Client: A lone tryptophan sits in a helix of my target, just ahead of two tyrosines. The protein is an excisionase family DNA binding protein from Microbacterium: MTNTSTGKANADERRLLTPAEVAAKLGVTENALAIWRYYRRGPNFFKLGRAVRYDALEVEQFKEDNAQICRHDIRNLRRR

My starting antibody Fv, numbered sequentially along each chain, is: VH: QVQLQQPGADLVRPGVSVKLSCKASGYTFTDHAVNWVKQRPGQGLEWIGMIIPGIDIIRLSQKFKDKATLTVDKSSSTAYMQLSSPTSEDSAVYYCARDKHGDGSLDYWGQGTLVTVSA VL: DIVLTQSPASLTVSLGQRATISCRASKSLYILGIIDLEWYQQKPGQPPKLLIYRTSNLESGIPARFSGSGSRTDFTLTINPVEADDVATYYCQQNYFGIATFGGGTKLEIK

Modelled complex:
């Protein structure tokens, strides 16, 4: 891990997460995550055909951005 | 052009379940939730529930959990709401409405079906 | 369960004046950086018509004399200037992760 303003190198380190992995990471159900995707309220995602995938860095940024906004509305984020 | 077509009226006998239809056209049916809204004469709007046809997710108001059942037929782009055991309190106009994908606002509405439950 | 309380229940204004309609939520609607509060207009015998989405965004085709504002629990629909075509009932609505509720409505009349 870099220790300065240079971020972590991310080409091969950018990981694509499944909805199941993101749900587990955020402490929510996959159904909740699917509703979040529909309403565009959760982490950014993209589709590879029928598959939904998330950028791991964007999921971590989402966690950080939302840990202080409304903890009761994203109650499962605290459990990480 | 987006349209949601509903029958104008339905006369219903008490206790006999009724299934209301909402035929969608002019957009990709599976991309937008369909919401159902009740309005009794001279009264306000009550949200009943919604169904997201593309992922088959349903949400219902607590008030209507045992009254309404939401389904879709993707091949005909039609949403349905079944009212179980109708009583006079179920006499109302029932609207279907499409939400905007991604914000929950209801941008297109059907003309509503007036359900009258005979005494 | 989020309750939306609209005030006043009924409002009478003169043509050309400003009308202000309030909607108060029982719980903050600031969720994940977004505030989901919508406003609808309904005339007798017609379905509701979307005016404002996400608190302050004017729906396509709606006149600019309609505007929305608010934060967290306190929201306002403003009509300025009021025209005869604005005689209607107005509803606020929130959506909390797929569960929606409506306010009780505000009837606008012209004196």
């Amino acid at each position: 891990m870099t220790n300065t303003s240079t971020g972590k190198a991310n080409a091969d380190e950018r990981r694509l997460l499944t909805p199941a992995e993101v749900a587990a990471k955020l402490g929510v159900t996959e159904n909740a995550l699917a509703i979040w995707r529909y309403y565009r309220r959760g982490p950014n995602f993209f589709k590879l055909g029928r598959a939904v995938r998330y950028d791991a860095l964007e999921v971590e940024q989402f966690k950080e951005d939302n840990a202080q906004i409304c903890r009761h509305d994203i109650r499962n984020l605290r459990r990480r | 052009q987006v349209q949601l077509q509903q029958p104008g009226a339905d006369l219903v006998r008490p206790g006999v379940s009724v299934k209301l239809s909402c035929k969608a056209s002019g957009y990709t049916f599976t991309d937008h939730a369909v919401n159902w809204v009740k309005q009794r004469p001279g009264q306000g709007l009550e949200w009943i529930g919604m169904i997201i046809p593309g992922i088959d997710i349903i949400r219902l108001s607590q008030k209507f959990k045992d009254k309404a059942t939401l389904t879709v037929d993707k091949s005909s782009s039609t949403a349905y709401m079944q009212l179980s055991s109708p009583t006079s309190e179920d006499s109302a106009v029932y609207y279907c409405a499409r939400d905007k994908h991604g914000d929950g606002s209801l941008d297109y509405w059907g003309q509503g079906t007036l359900v009258t439950v005979s005494a | 369960d989020i309750v939306l309380t609209q005030s006043p229940a009924s409002l009478t204004v003169s043509l050309g004046q400003r009308a202000t309609i309030s909607c108060r939520a029982s719980k903050s609607l600031y969720i994940l950086g977004i505030i989901d509060l919508e406003w609808y207009q309904q005339k007798p015998g017609q379905p509701p018509k979307l005016l404002i989405y996400r608190t302050s965004n004017l729906e396509s085709g709606i006149p600019a004399r309609f505007s929305g504002s608010g934060s967290r629990t306190d929201f306002t629909l403003t009509i300025n200037p009021v025209e005869a075509d604005d005689v209607a009932t107005y509803y606020c609505q929130q959506n909390y992760f797929g569960i929606a509720t409506f306010g009780g409505g505000t009837k606008l009349e012209i004196k």

Consultant: Every structure and binding outcome we discuss is a computational prediction, with nothing measured. Each round is compared with the incumbent, the best design so far.

Client: What does VH H101L/G102R do?

Consultant: It is predicted to be tolerated, with no real gain. Neither the start nor this CDR-H3 variant docks convincingly, so the start remains the incumbent.

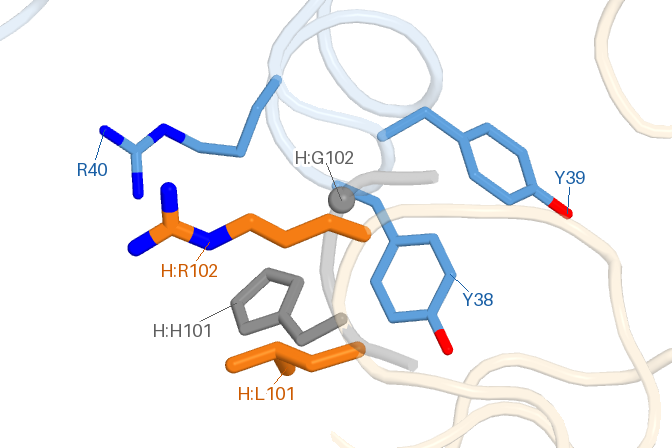
VH H101L/G102R near target Y38, Y39 and R40, with old side chains gray, new ones orange and target residues blue. Each close-up shows one of several predicted models, with close polar atoms joined by dashes; the text follows the consensus of the predictions, so the two can differ.

Client: And VH D99G with VL I34N/N95G/F97Y?

Consultant: Predicted binding is weaker. These mutations span three loops, and without a reliable pose, contacts cannot explain the decline.

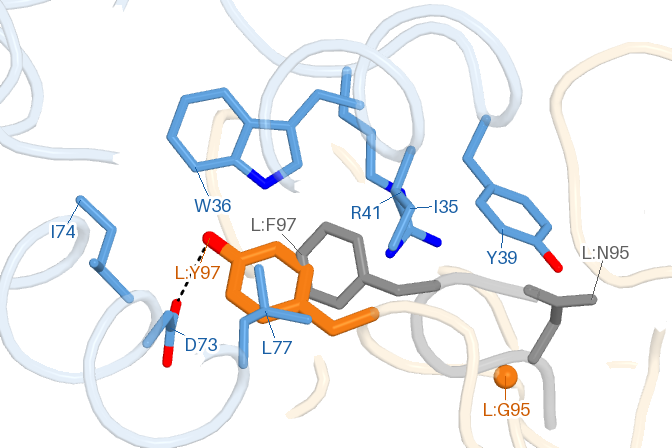
VL N95G/F97Y with target I35, W36, Y39 and R41.

Client: How about VH A33L/I57T?

Consultant: That is computed to be unfavorable. It adds bulk to CDR-H1 and polarity to CDR-H2, but the placement remains too uncertain to interpret.

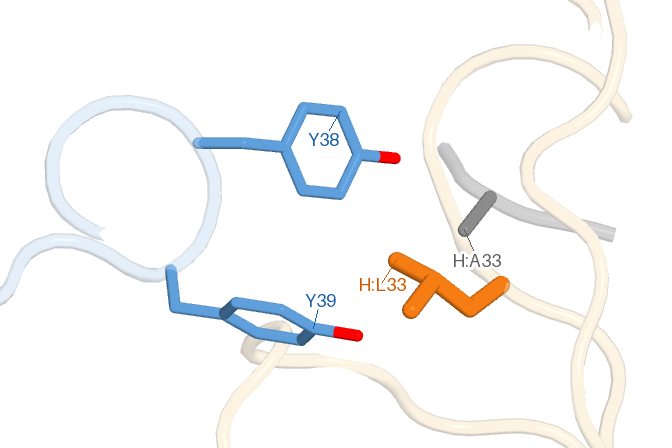
VH A33L beside target Y38 and Y39.

Client: What about VH P53I/G102R/G104L with VL I34T?

Consultant: The set is predicted to be advantageous and becomes the incumbent. A credible pose emerges: VH L104 rests against target Y39, and VL T34 against target R41. VH R102 grazes target Y38, Y39 and R41, while VH I53 makes no lasting contact. Leucine offers the tyrosine ring a nonpolar surface that glycine lacks, which may help, though no mutation is isolated.

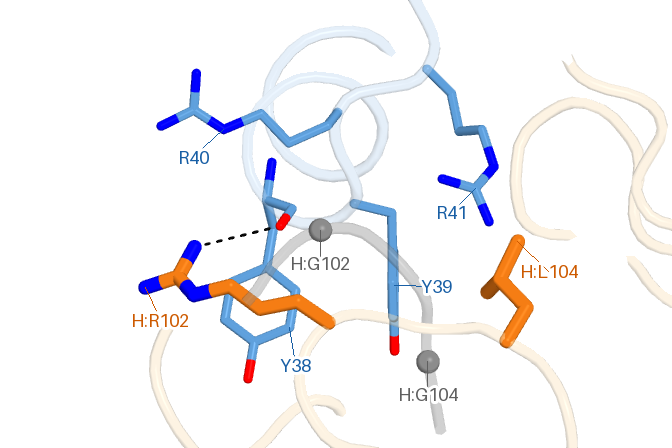
VH G102R/G104L among target Y38, Y39, R40 and R41.

Client: Suppose we add VH G54E and VL G98F?

Consultant: They are predicted to be tolerated, about level with the incumbent, which stays. VH E54 reaches target Y38, where glycine had no stable contact. In CDR-L3, position 98 goes from brushing target I35 to covering I35, W36 and Y39, but VL F97 loses target W36. More contact need not mean a better design.

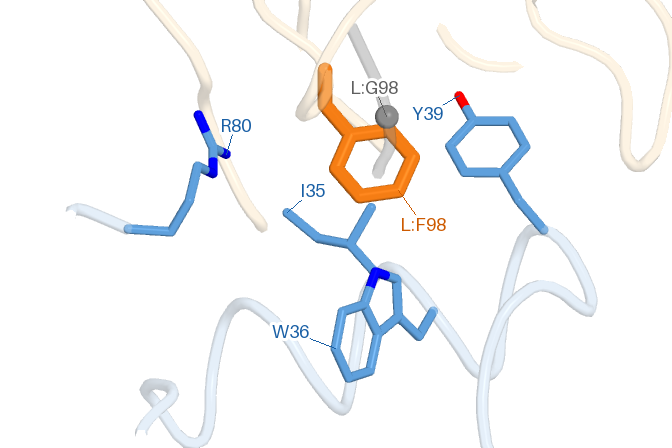
VL G98F with target I35, W36 and Y39.

Client: And VH I57F/L104Y?

Consultant: The pair is predicted to be damaging. VH F57 meets target N31 and I35 just as isoleucine did, and VH Y104 adds target I35 to Y39. The rings may fit less comfortably, but the contacts show no clear cause.

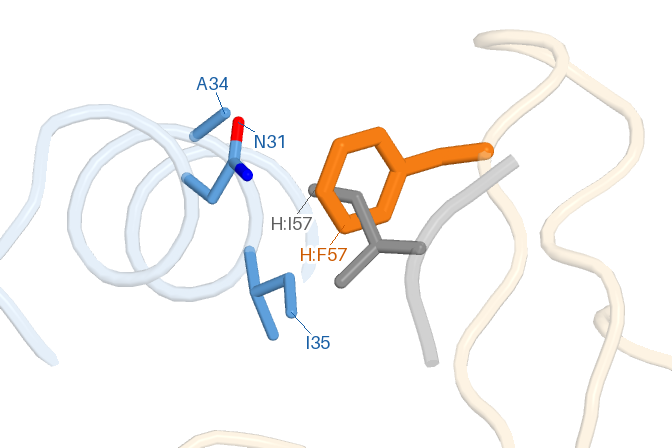
VH I57F beside target N31, A34 and I35.

Client: What if VL G98F comes with VH D103S?

Consultant: Predicted binding is stronger, and both are kept. VL F98 again spans target I35, W36 and Y39, a hydrophobic patch suited to phenylalanine. VH I55 gains target I35, and VL L32 gains target W36. VH S103 only skims target Y39, as aspartate did. Since round five had the same phenylalanine without a gain, its accompanying mutation seems to matter.

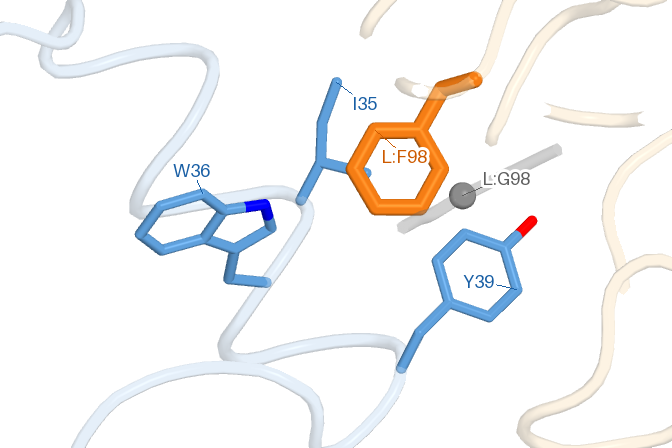
VL G98F against target I35, W36 and Y39.

Client: How does VH D99E with VL T55V fare?

Consultant: It is computed to be favorable, giving a new incumbent. VH E99 keeps aspartate's hydrogen bond to target Y39 and now also lies against that residue, plausibly thanks to its extra methylene. VL position 55, in CDR-L2, has no consistent contact either way, though an indirect contribution is possible.

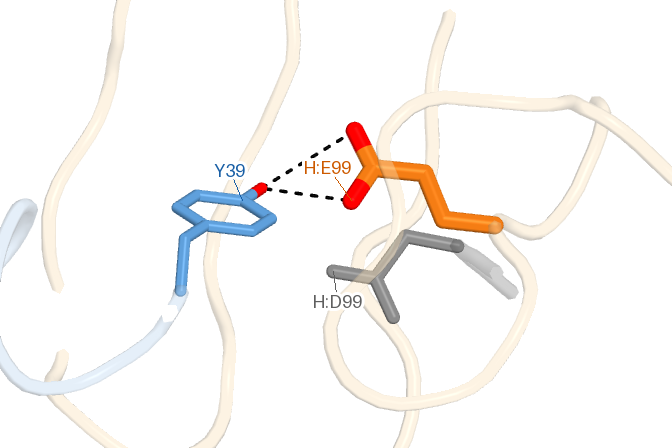
VH D99E beside target Y39.

Client: What about VH R59Y/R102L with VL L32Y?

Consultant: Predicted binding weakens, despite new hydrogen bonds from VH Y59 to target N31 and from VL Y32 to the target L26 backbone. VH L102 keeps target R40 without arginine's like-charge pairing. However, VL position 32 loses target R41, VH I55 loses target A34, and VH I57 loses target N31. The shifted pose may cost more than it gains.

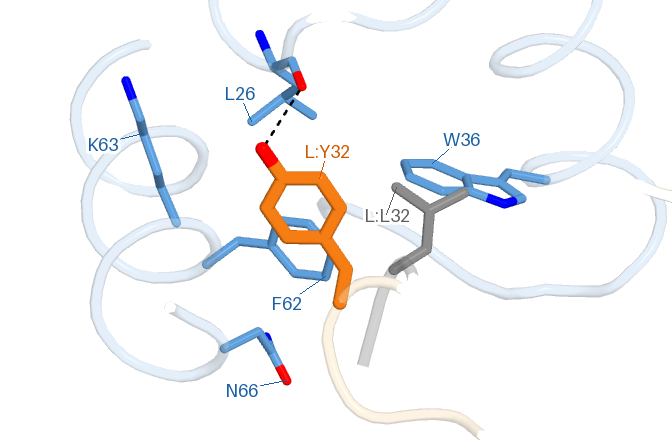
VL L32Y with target L26, W36, F62 and N66, the old binder laid onto the new pose.

Client: And VH G54E with VL I31F/F97N?

Consultant: This is predicted to be advantageous, and all three carry forward. VH E54 settles against target Y38, and VH R102 gains a hydrogen bond to that residue's backbone. VL position 31 trades target I69 for a glancing touch on W36, while VL position 97 releases target D73. A firmer hold on Y38 may explain it, although G54E was also part of a neutral round.

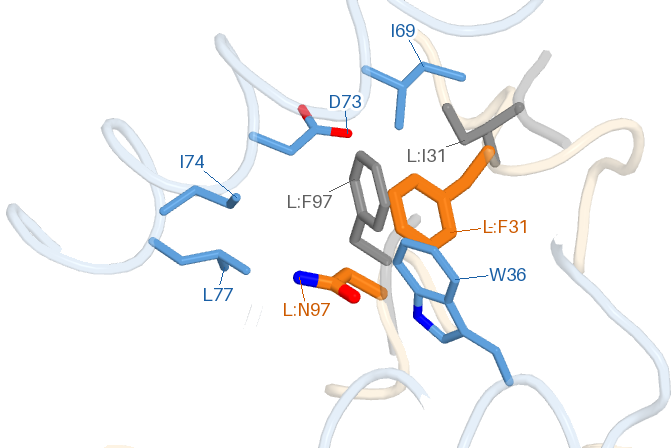
VL I31F/F97N near target W36, I69 and D73.

Client: What happens with VH I52Y/E99I and VL F98V?

Consultant: Predicted binding is far weaker, and the pose becomes unreliable. VH I52 had nestled against target I35, Y38 and Y39, where tyrosine may be too large. Isoleucine cannot supply VH E99's hydrogen bond, and valine has less reach than VL F98. All three original residues touched target Y39, suggesting an anchor, but blame cannot be divided.

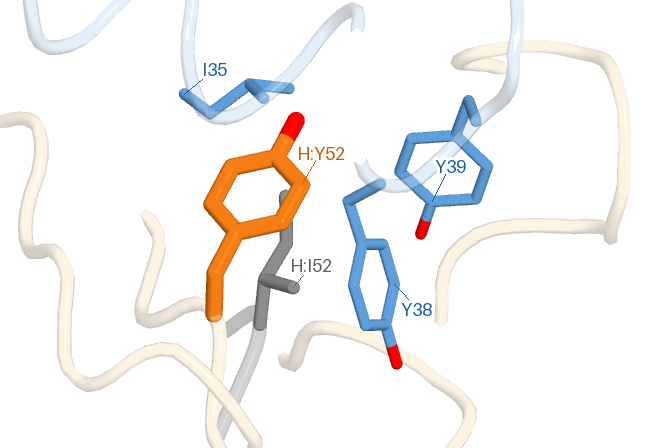
VH I52Y with target I35, Y38 and Y39.

Client: How about VH R102G/L104F?

Consultant: That is computed to be unfavorable. VH F104 still meets target Y39, but VH G102 loses both the Y38 backbone hydrogen bond and the R40 contact. Those may be worth having despite arginine's nearby like charge.

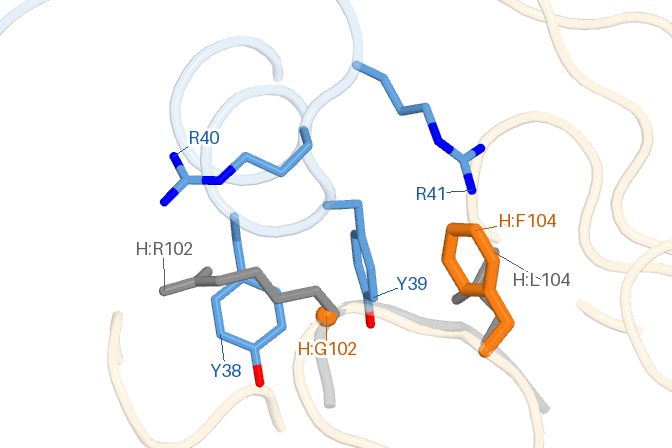
VH R102G/L104F among target Y38, Y39, R40 and R41.

Client: And VH I55M/L104S?

Consultant: These are predicted to be damaging. VH M55 keeps target A34 and Y38 but drops I35, small polar VH S104 hardly reaches target Y39, and VH I57 loses target N31. VL F31 gains contact with target W36, apparently too little to offset the thinner packing.

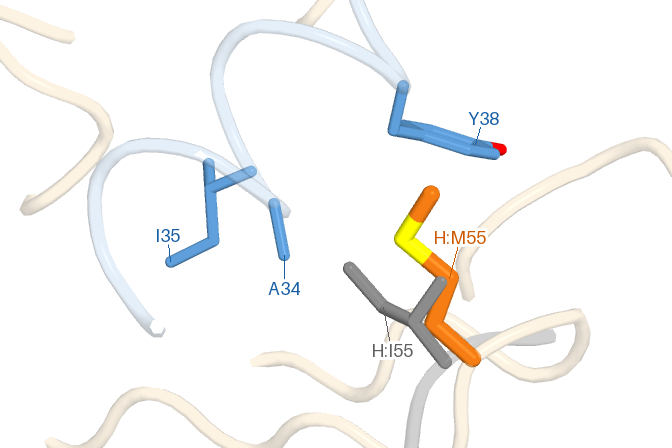
VH I55M beside target A34, I35 and Y38.

Client: What about VH E54V with VL D36N?

Consultant: Predicted binding is essentially unchanged, so the incumbent stays. Valine contacts target Y38 as glutamate did, and VL N36 replaces a salt bridge to target R41 with a hydrogen bond. VH D31 loses its backbone hydrogen bond to target Y38, while VL F98 picks up target R41. Neither negative charge appears essential.

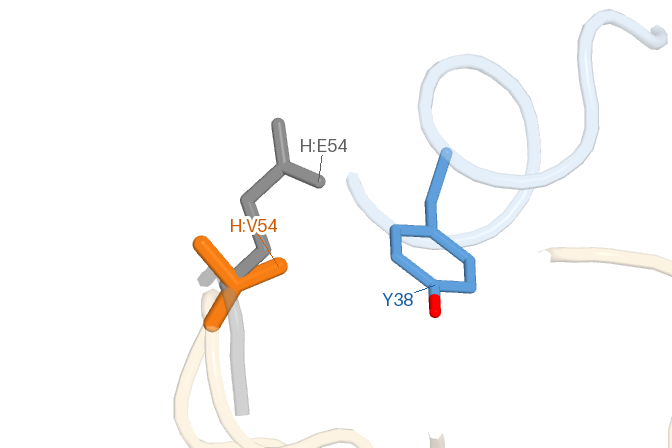
VH E54V beside target Y38.

Client: And VH L104F with VL F98L?

Consultant: The swap is computed to be unfavorable. VH position 104 keeps target Y39, while VL L98 holds target I35 and Y39 but misses W36. Losing the aromatic partner for tryptophan is a plausible cause, though L104F also featured in an earlier decline.

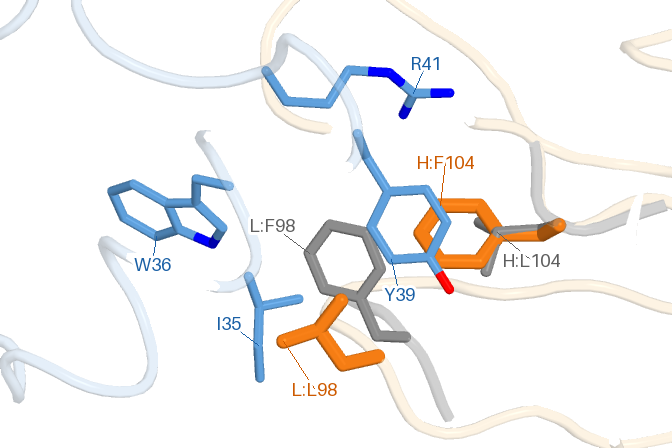
VH L104F and VL F98L with target I35, W36, Y39 and R41.

Client: Which design is best overall?

Consultant: The round ten design, with a confidently modelled interface and far stronger predicted binding than the start. It carries VH P53I/G54E/D99E/G102R/D103S/G104L and VL I31F/I34T/T55V/F97N/G98F: VH: QVQLQQPGADLVRPGVSVKLSCKASGYTFTDHAVNWVKQRPGQGLEWIGMIIIEIDIIRLSQKFKDKATLTVDKSSSTAYMQLSSPTSEDSAVYYCAREKHRSLSLDYWGQGTLVTVSA VL: DIVLTQSPASLTVSLGQRATISCRASKSLYFLGTIDLEWYQQKPGQPPKLLIYRVSNLESGIPARFSGSGSRTDFTLTINPVEADDVATYYCQQNYNFIATFGGGTKLEIK

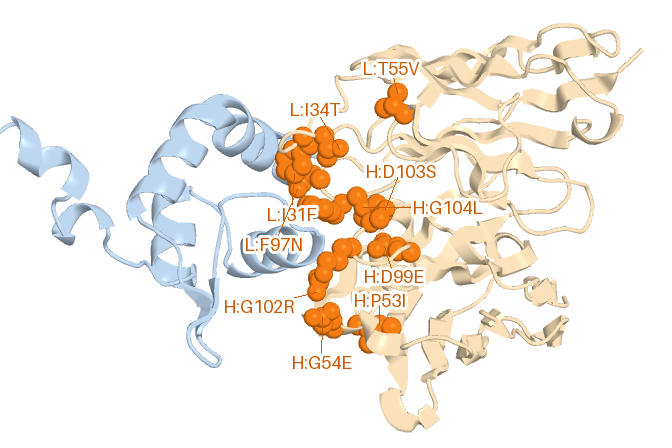
The final complex, with the target pale blue, the binder pale orange and side chains that differ from the start as orange spheres.

Client: So what does this target want?

Consultant: The predictions favor nonpolar cover for its helical I35, W36, Y38 and Y39: isoleucines at VH 52, 55 and 57, leucines at VH 104 and VL 32, and phenylalanine at VL 98. Polar partners complete the interface, with glutamate at VH 99 bonding to target Y39, arginine at VH 102 to the target Y38 backbone, and aspartate or asparagine at VL 36 to target R41.

They lean against aromatics at VH 52, 57 and 104 or VL 32, and against shrinking VH 102, VH 104 or VL 98. Those mutations always came with others, so each caution remains an inference.